An arginine projects from a helix of the target, an NTP pyrophosphohydrolase MazG-like domain-containing protein, amid a surface of charged side chains and exposed leucines. The binder facing it is an antibody Fv. Its residues are marked HC for the heavy chain and LC for the light chain, and are numbered sequentially along each. All structures and binding outcomes here come from computation, not measurement.

Target sequence: MTIRELQEQIRRTYLERDAQRGLERTFLWFVEEVGELARLVKSDGRDPAALQQEFSDVLAWLLSVANLLGVDVETAAHRYANGCPKCQSSPCRCPMR

Starting binder: VH: QVQLQESGPGLVKPSETLSLTCTVSGFSVSLYDLHWVRQAPGKGLEWLGVIYPLGLTFYNTPFTSRLTISVDTSKNQFSLKLSSVTAADTAVYYCAREYFYAFDHWGQGTLVTVSS VL: EIVLTQSPDFQSVTPKEKVTITCRASQSTSYDLHWYQQKPDQSPKLLIKHTSELQSGIPSRFSGSGSGTDFTLTINSLEAEDAATYYCQQGGFGSSTFGQGTKLEIK

This is the structural model for those sequences.
Amino acid sequence: MTIRELQEQIRRTYLERDAQRGLERTFLWFVEEVGELARLVKSDGRDPAALQQEFSDVLAWLLSVANLLGVDVETAAHRYANGCPKCQSSPCRCPMR
Amino acid sequence: QVQLQESGPGLVKPSETLSLTCTVSGFSVSLYDLHWVRQAPGKGLEWLGVIYPLGLTFYNTPFTSRLTISVDTSKNQFSLKLSSVTAADTAVYYCAREYFYAFDHWGQGTLVTVSS
Amino acid sequence: EIVLTQSPDFQSVTPKEKVTITCRASQSTSYDLHWYQQKPDQSPKLLIKHTSELQSGIPSRFSGSGSGTDFTLTINSLEAEDAATYYCQQGGFGSSTFGQGTKLEIK
């Protein structure tokens, strides 16, 4: 399954509901979901199944925001397809931040 | 069934404003990225601009000072206004629906002639 | 600004032969390329999206390929109904551009 295929499915499932909610509120739900992921990463008793599910939820919310904005995420991802977009190397040779 | 249909005057005088409306059916203008494209007689396709569901617009560089694209969700329509037209603006004007950066449905096109 | 240059401008072709049309971008981008067919007095019709994905309802004799700056549309066994002008298009968020077109005629 490609990123675009998933984004198309998220669009079919949620676009009308997300459009009614609006961009700003949908983005806040995405931010909340990132916060849920952060809690799982910080947990001493990490649960692999919960982490897996939370990554899927974060990805789904990001794709919902992209659908509202008309951004094709697979196209956006192409800039990383051949190494770092700044230095074009794999592994990246940019200074550590 | 997805359909787009352009309408507006077929003749516009130089220096005046060209105004077209695209009426759509089978989908909501509030859920799709909507484009205008034109084709001068015997020439290729030229992208004019886009309006996004939330009202954000982008115009091709030569048209940024003359072009306005707008949407009327209550009528399920979107529109083009091109000010200060010259004979160079004579073309067939198409409205088109975008789905993931490709134009999957097009109107039939309407010829607009700019002449005295 | 990205310029798409198609080759050839015109091609007269024999039915059942393989036809290749090229589209070259003036610089490499991360954007995919799309192909359209336009018959006289008709609107353009989407053939290939995202470089190589066949649009629903389009015959399997059409295919697309390419990456970077070089893209091709191939018609594996040309039919008389394929006489048309073909355009490549590269689009993304907030912008789009078309190639100048390639006209195919049947001999």

The first design, HC Y52V, probably makes no real difference to predicted affinity. The tyrosine, in CDR-H2, rests against target Gly70, whereas valine only grazes target Leu69. The ring seems to contribute little, and the starting binder remains the running best.

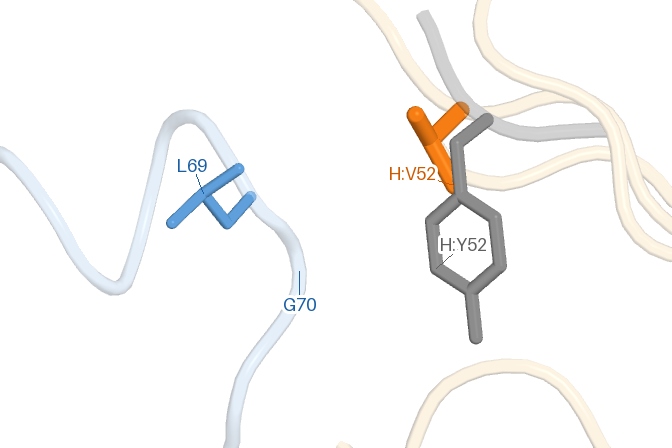
HC Y52V beside target Leu69 and Gly70, with the old side chain in gray, the new one in orange and target residues in blue. These views use one predicted model apiece and draw its polar contacts as dashes; the description keeps to bonds found in a majority of the models.

The HC F100T design is predicted to bind far less tightly than the running best. In CDR-H3, Phe100 lies against target Arg4, Gln7, Glu8 and Asp72; with threonine, no reliable bound arrangement emerges. Even polar residues offer carbon-rich stems for a ring to cover, and threonine is probably too short to span them.

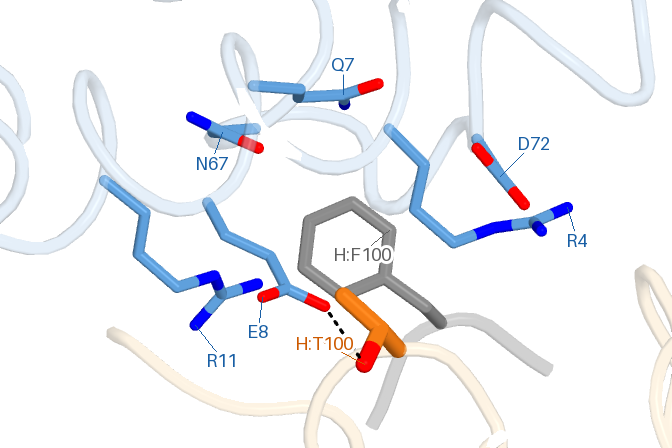
HC F100T among target Arg4, Gln7, Glu8, Arg11 and Asp72.

Following HC P53V, computed affinity increases over the running best. Proline at this CDR-H2 position has no lasting contact, while valine brushes target Ala19 and Leu68. A compact nonpolar group suits these neighbors, though with such light contact the gain may also reflect freeing the loop from proline's constraint. The substitution is carried forward.

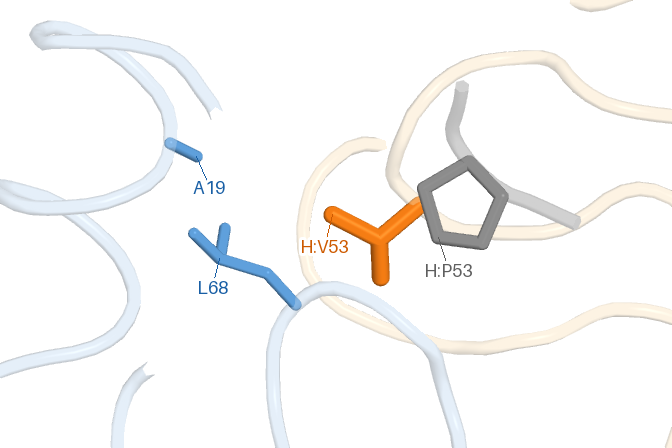
HC P53V beside target Ala19 and Leu68.

HC Y99N weakens predicted affinity. The CDR-H3 tyrosine lies along target Glu8 and Arg11. Asparagine trades this packing for a hydrogen bond to Arg11, and the backbone of HC Leu31 loses its own bond to that arginine. The new polar contact apparently cannot repay these losses.

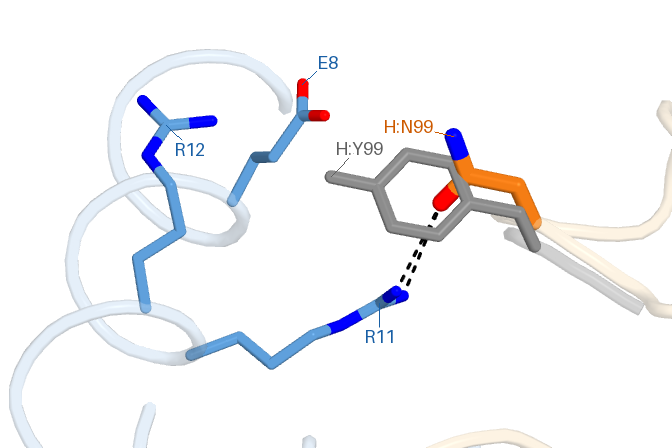
HC Y99N with target Glu8, Arg11 and Arg12.

For HC L31K, the expectation is a large loss in affinity. In CDR-H1, Leu31 presses against target Leu15 and Glu16 while its backbone bonds to target Arg11. With lysine, the complex cannot be modelled with confidence. Although lysine could in principle pair with the glutamate, a nonpolar partner for Leu15 probably matters more.

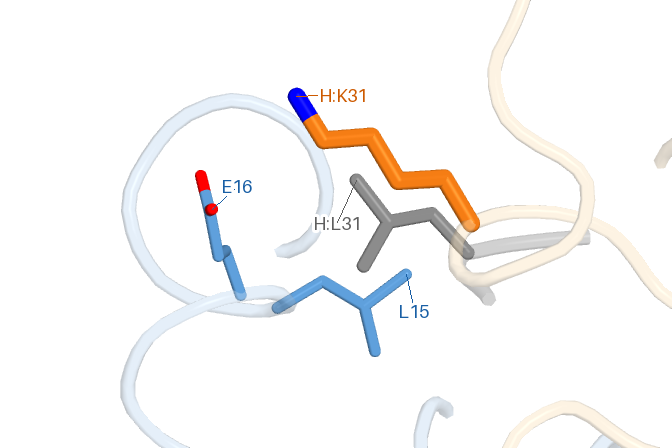
HC L31K beside target Leu15 and Glu16.

The HC Y99T design is modelled as binding less tightly than the running best. Threonine keeps none of the tyrosine's packing against target Glu8 and Arg11, and HC Phe100 also loses touch with Arg11. Together with the asparagine result, this suggests that a small polar side chain cannot replace the ring's broad surface.

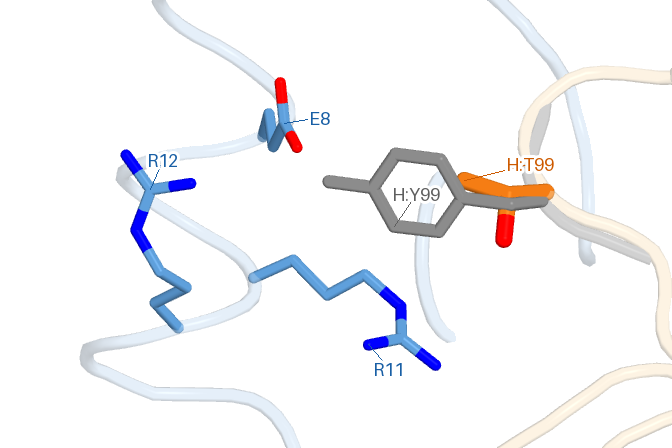
HC Y99T with target Glu8, Arg11 and Arg12.

After HC F100L, predicted affinity falls far below that of the running best. There the phenylalanine contacts target Arg4, Gln7, Glu8, Arg11 and Asp72, but the leucine design has no dependable placement on the target. Since both leucine and threonine fall short, the site likely calls for a flat aromatic face as well as hydrophobicity.

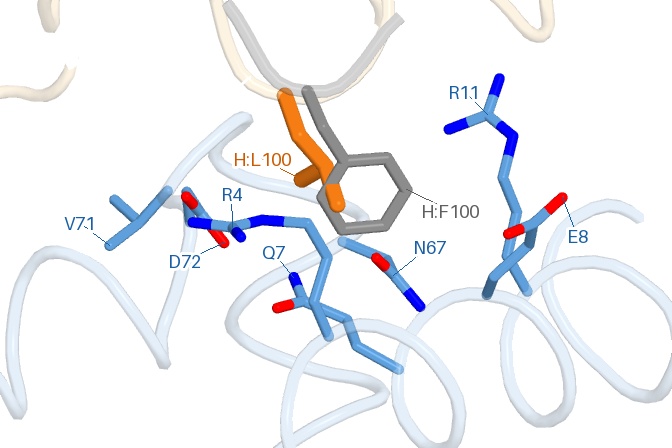
HC F100L among target Arg4, Gln7, Glu8, Arg11 and Asp72.

HC L54W leaves computed affinity about as it is. The CDR-H2 leucine meets target Leu23 and Leu68, while tryptophan meets Leu23 and Leu69. The larger side chain appears merely to exchange one nonpolar contact for another, and the running best keeps leucine.

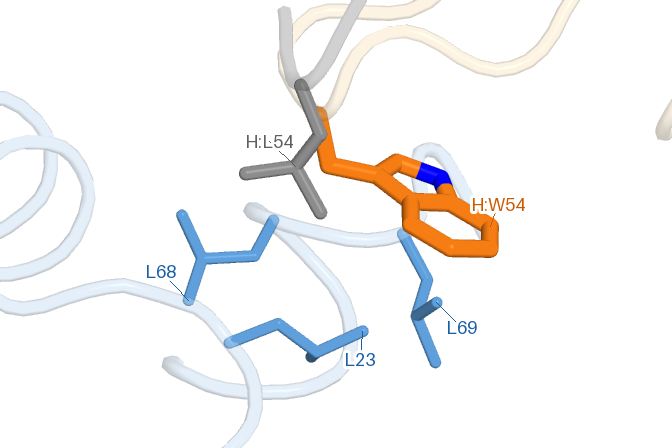
HC L54W beside target Leu23, Leu68 and Leu69.

The prediction for HC V53F is a large loss in affinity. Where valine skims target Ala19 and Leu68, phenylalanine leans on target Leu15 and Leu68, but HC Tyr32 and HC Phe100 both lose their packing against target Arg11. The ring may wedge the binder out of position, gaining local contact at the expense of other loops.

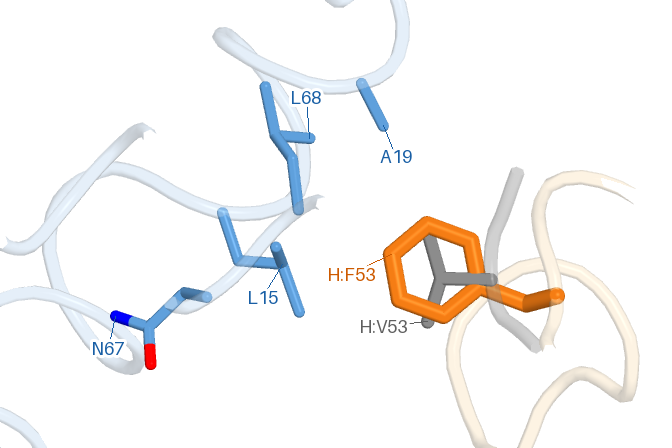
HC V53F with target Leu15, Ala19, Asn67 and Leu68.

The HC Y101R design is expected to bind far less tightly than the running best. Tyr101, in CDR-H3, hydrogen-bonds to the backbone of target Asp72 and sits against both Asp72 and Thr75. Arginine yields no trustworthy model of the complex. Its charge complements the aspartate, but its flexible chain probably cannot reproduce the tyrosine's combined packing and bonding geometry.

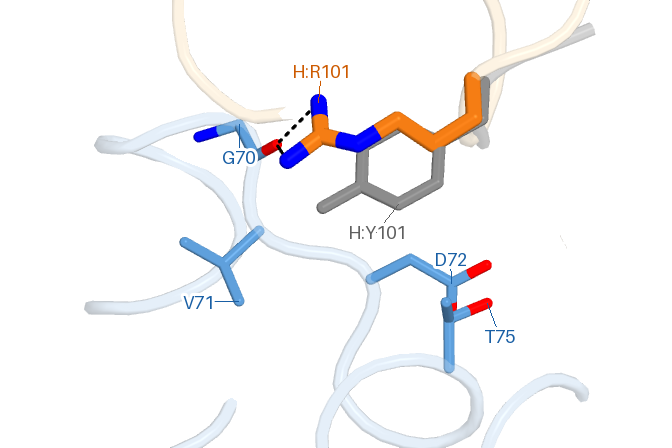
HC Y101R with target Gly70, Val71, Asp72 and Thr75.

With HC L54A, modelled affinity rises above the running best. Alanine retains the leucine's contacts with target Leu23 and Leu68, and its backbone now hydrogen-bonds to that of Leu68. HC Tyr52 also gains target Leu69, although HC Phe100 loses target Arg11. The small side chain plausibly lets the loop settle close enough for a main-chain bond that neither leucine nor tryptophan makes. This substitution joins HC P53V in the running best.

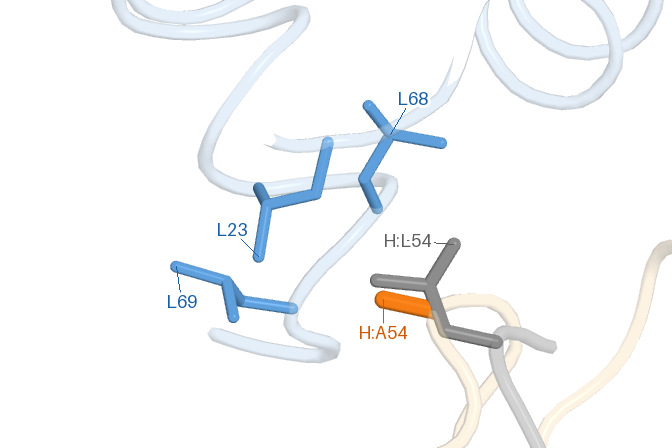
HC L54A beside target Leu23, Leu68 and Leu69.

LC E53W lowers predicted affinity. In the running best, this CDR-L2 glutamate forms a salt bridge with target Arg4, whereas tryptophan finds no consistent partner. New contacts from HC Leu56 to target Leu69 and from LC Phe93 to target Gly70 seem not to offset the lost charge pair.

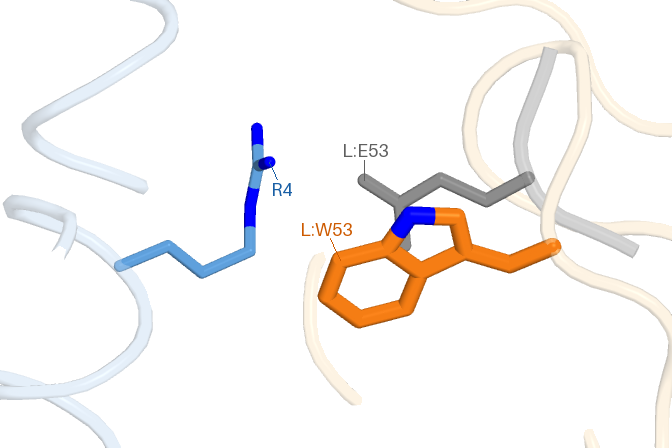
LC E53W beside target Arg4.

HC E98R reads as a probable loss in computed affinity. The CDR-H3 glutamate only just reaches target Gly70, and arginine makes no stable contact, while HC Tyr99 gains a hydrogen bond to target Glu8. These contacts do not explain the decline.

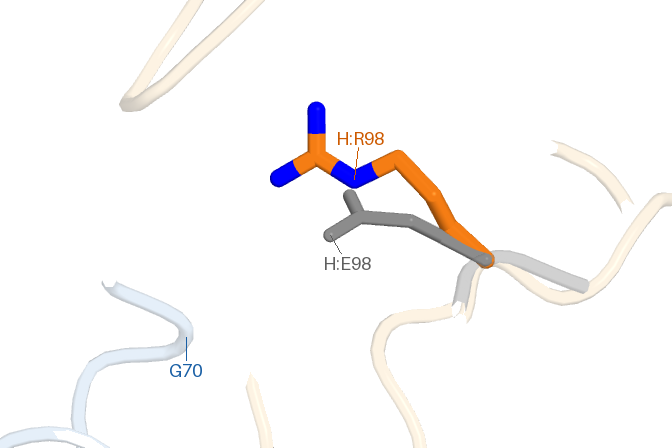
HC E98R beside target Gly70.

The LC S30G design is predicted to bind more tightly than the running best. The CDR-L1 serine rests on target His78 and bonds to it through its backbone, while glycine scarcely touches it. Nearby, LC Asp32 gives up its salt bridge with target Arg4 and replaces LC Tyr31 against target Thr75. Farther away, HC Leu56 gains target Leu69 and HC Phe100 regains target Arg11. Glycine's backbone freedom may allow a better overall fit despite the lost polar contacts. The substitution is carried forward.

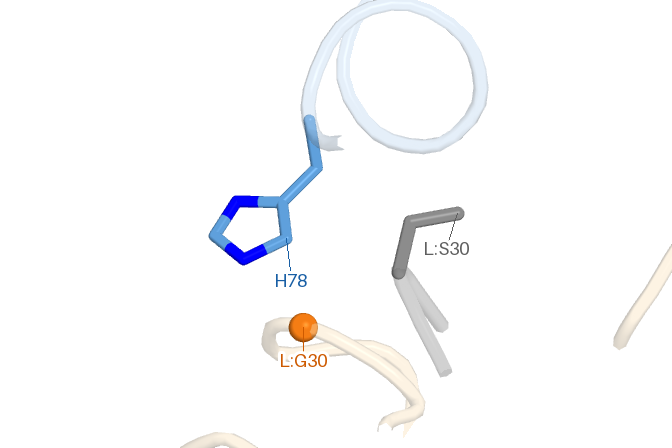
LC S30G beside target His78, with the old binder laid onto the new pose.

Following LC D32P, expected affinity decreases relative to the running best. The CDR-L1 aspartate lies against target Thr75, which proline only brushes. LC Tyr31 returns to Thr75 and HC Phe100 loses target Arg11, partly undoing the preceding rearrangement, perhaps because proline stiffens the loop.

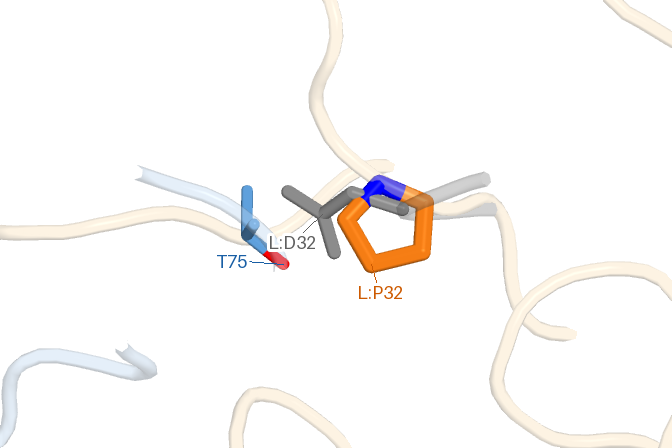
LC D32P beside target Thr75.

HC V53H greatly weakens predicted affinity. Valine now nestles against target Leu68; histidine keeps that contact and adds hydrogen bonds to the backbone of target Asn67 and Leu68. However, HC Ala54 loses both its main-chain bond to Leu68 and its contact with target Leu23, and HC Tyr52 loses target Leu69. As with phenylalanine, a ring here seems too bulky for the surrounding interface to stay seated.

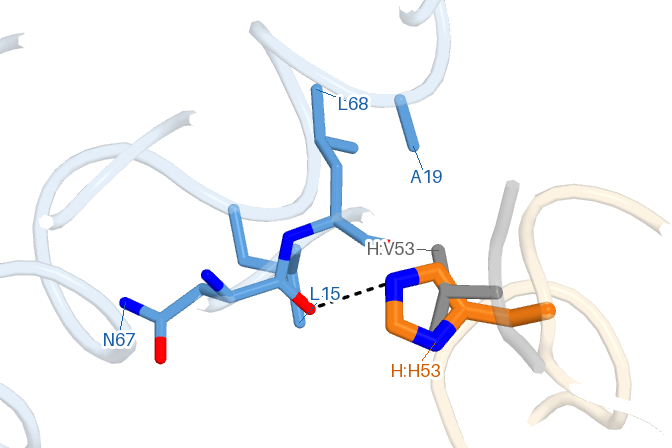
HC V53H with target Leu15, Ala19, Asn67 and Leu68.

The best design overall combines HC P53V, HC L54A and LC S30G. It is predicted to bind far better than the starting binder, and its interface is modelled with confidence.

Final binder: VH: QVQLQESGPGLVKPSETLSLTCTVSGFSVSLYDLHWVRQAPGKGLEWLGVIYVAGLTFYNTPFTSRLTISVDTSKNQFSLKLSSVTAADTAVYYCAREYFYAFDHWGQGTLVTVSS VL: EIVLTQSPDFQSVTPKEKVTITCRASQSTGYDLHWYQQKPDQSPKLLIKHTSELQSGIPSRFSGSGSGTDFTLTINSLEAEDAATYYCQQGGFGSSTFGQGTKLEIK

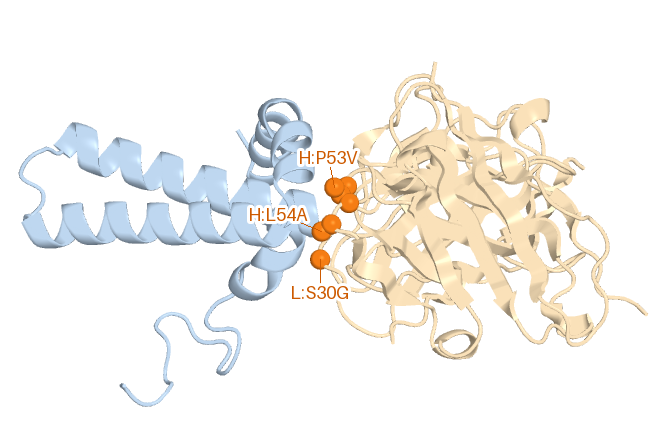
The whole final complex, with the target in pale blue, the binder in pale orange and the side chains that differ from the start as orange spheres.

Against this target, the predictions favor an aromatic CDR-H3: HC Tyr99 along target Glu8 and Arg11, HC Phe100 spanning target Arg4, Gln7, Glu8, Arg11 and Asp72, and HC Tyr101 at target Asp72 and Thr75. They also favor nonpolar HC Leu31 beside target Leu15, with its backbone bonded to target Arg11. Near target Leu68, they prefer compact side chains, valine at HC 53 and alanine at HC 54, while HC 52 appears more tolerant. Glycine is preferred at LC 30, and the acidic residues at LC 32, LC 53 and HC 98 each outperform the one replacement tried.

The predictions argue against shrinking the CDR-H3 rings, placing a bulky ring at HC 53 or LC 53, putting proline at LC 32, or adding positive charge at HC 31, HC 98 or HC 101. A new hydrogen bond or a larger local contact is no assurance of a predicted gain, and each has to be weighed against what it displaces elsewhere in the interface.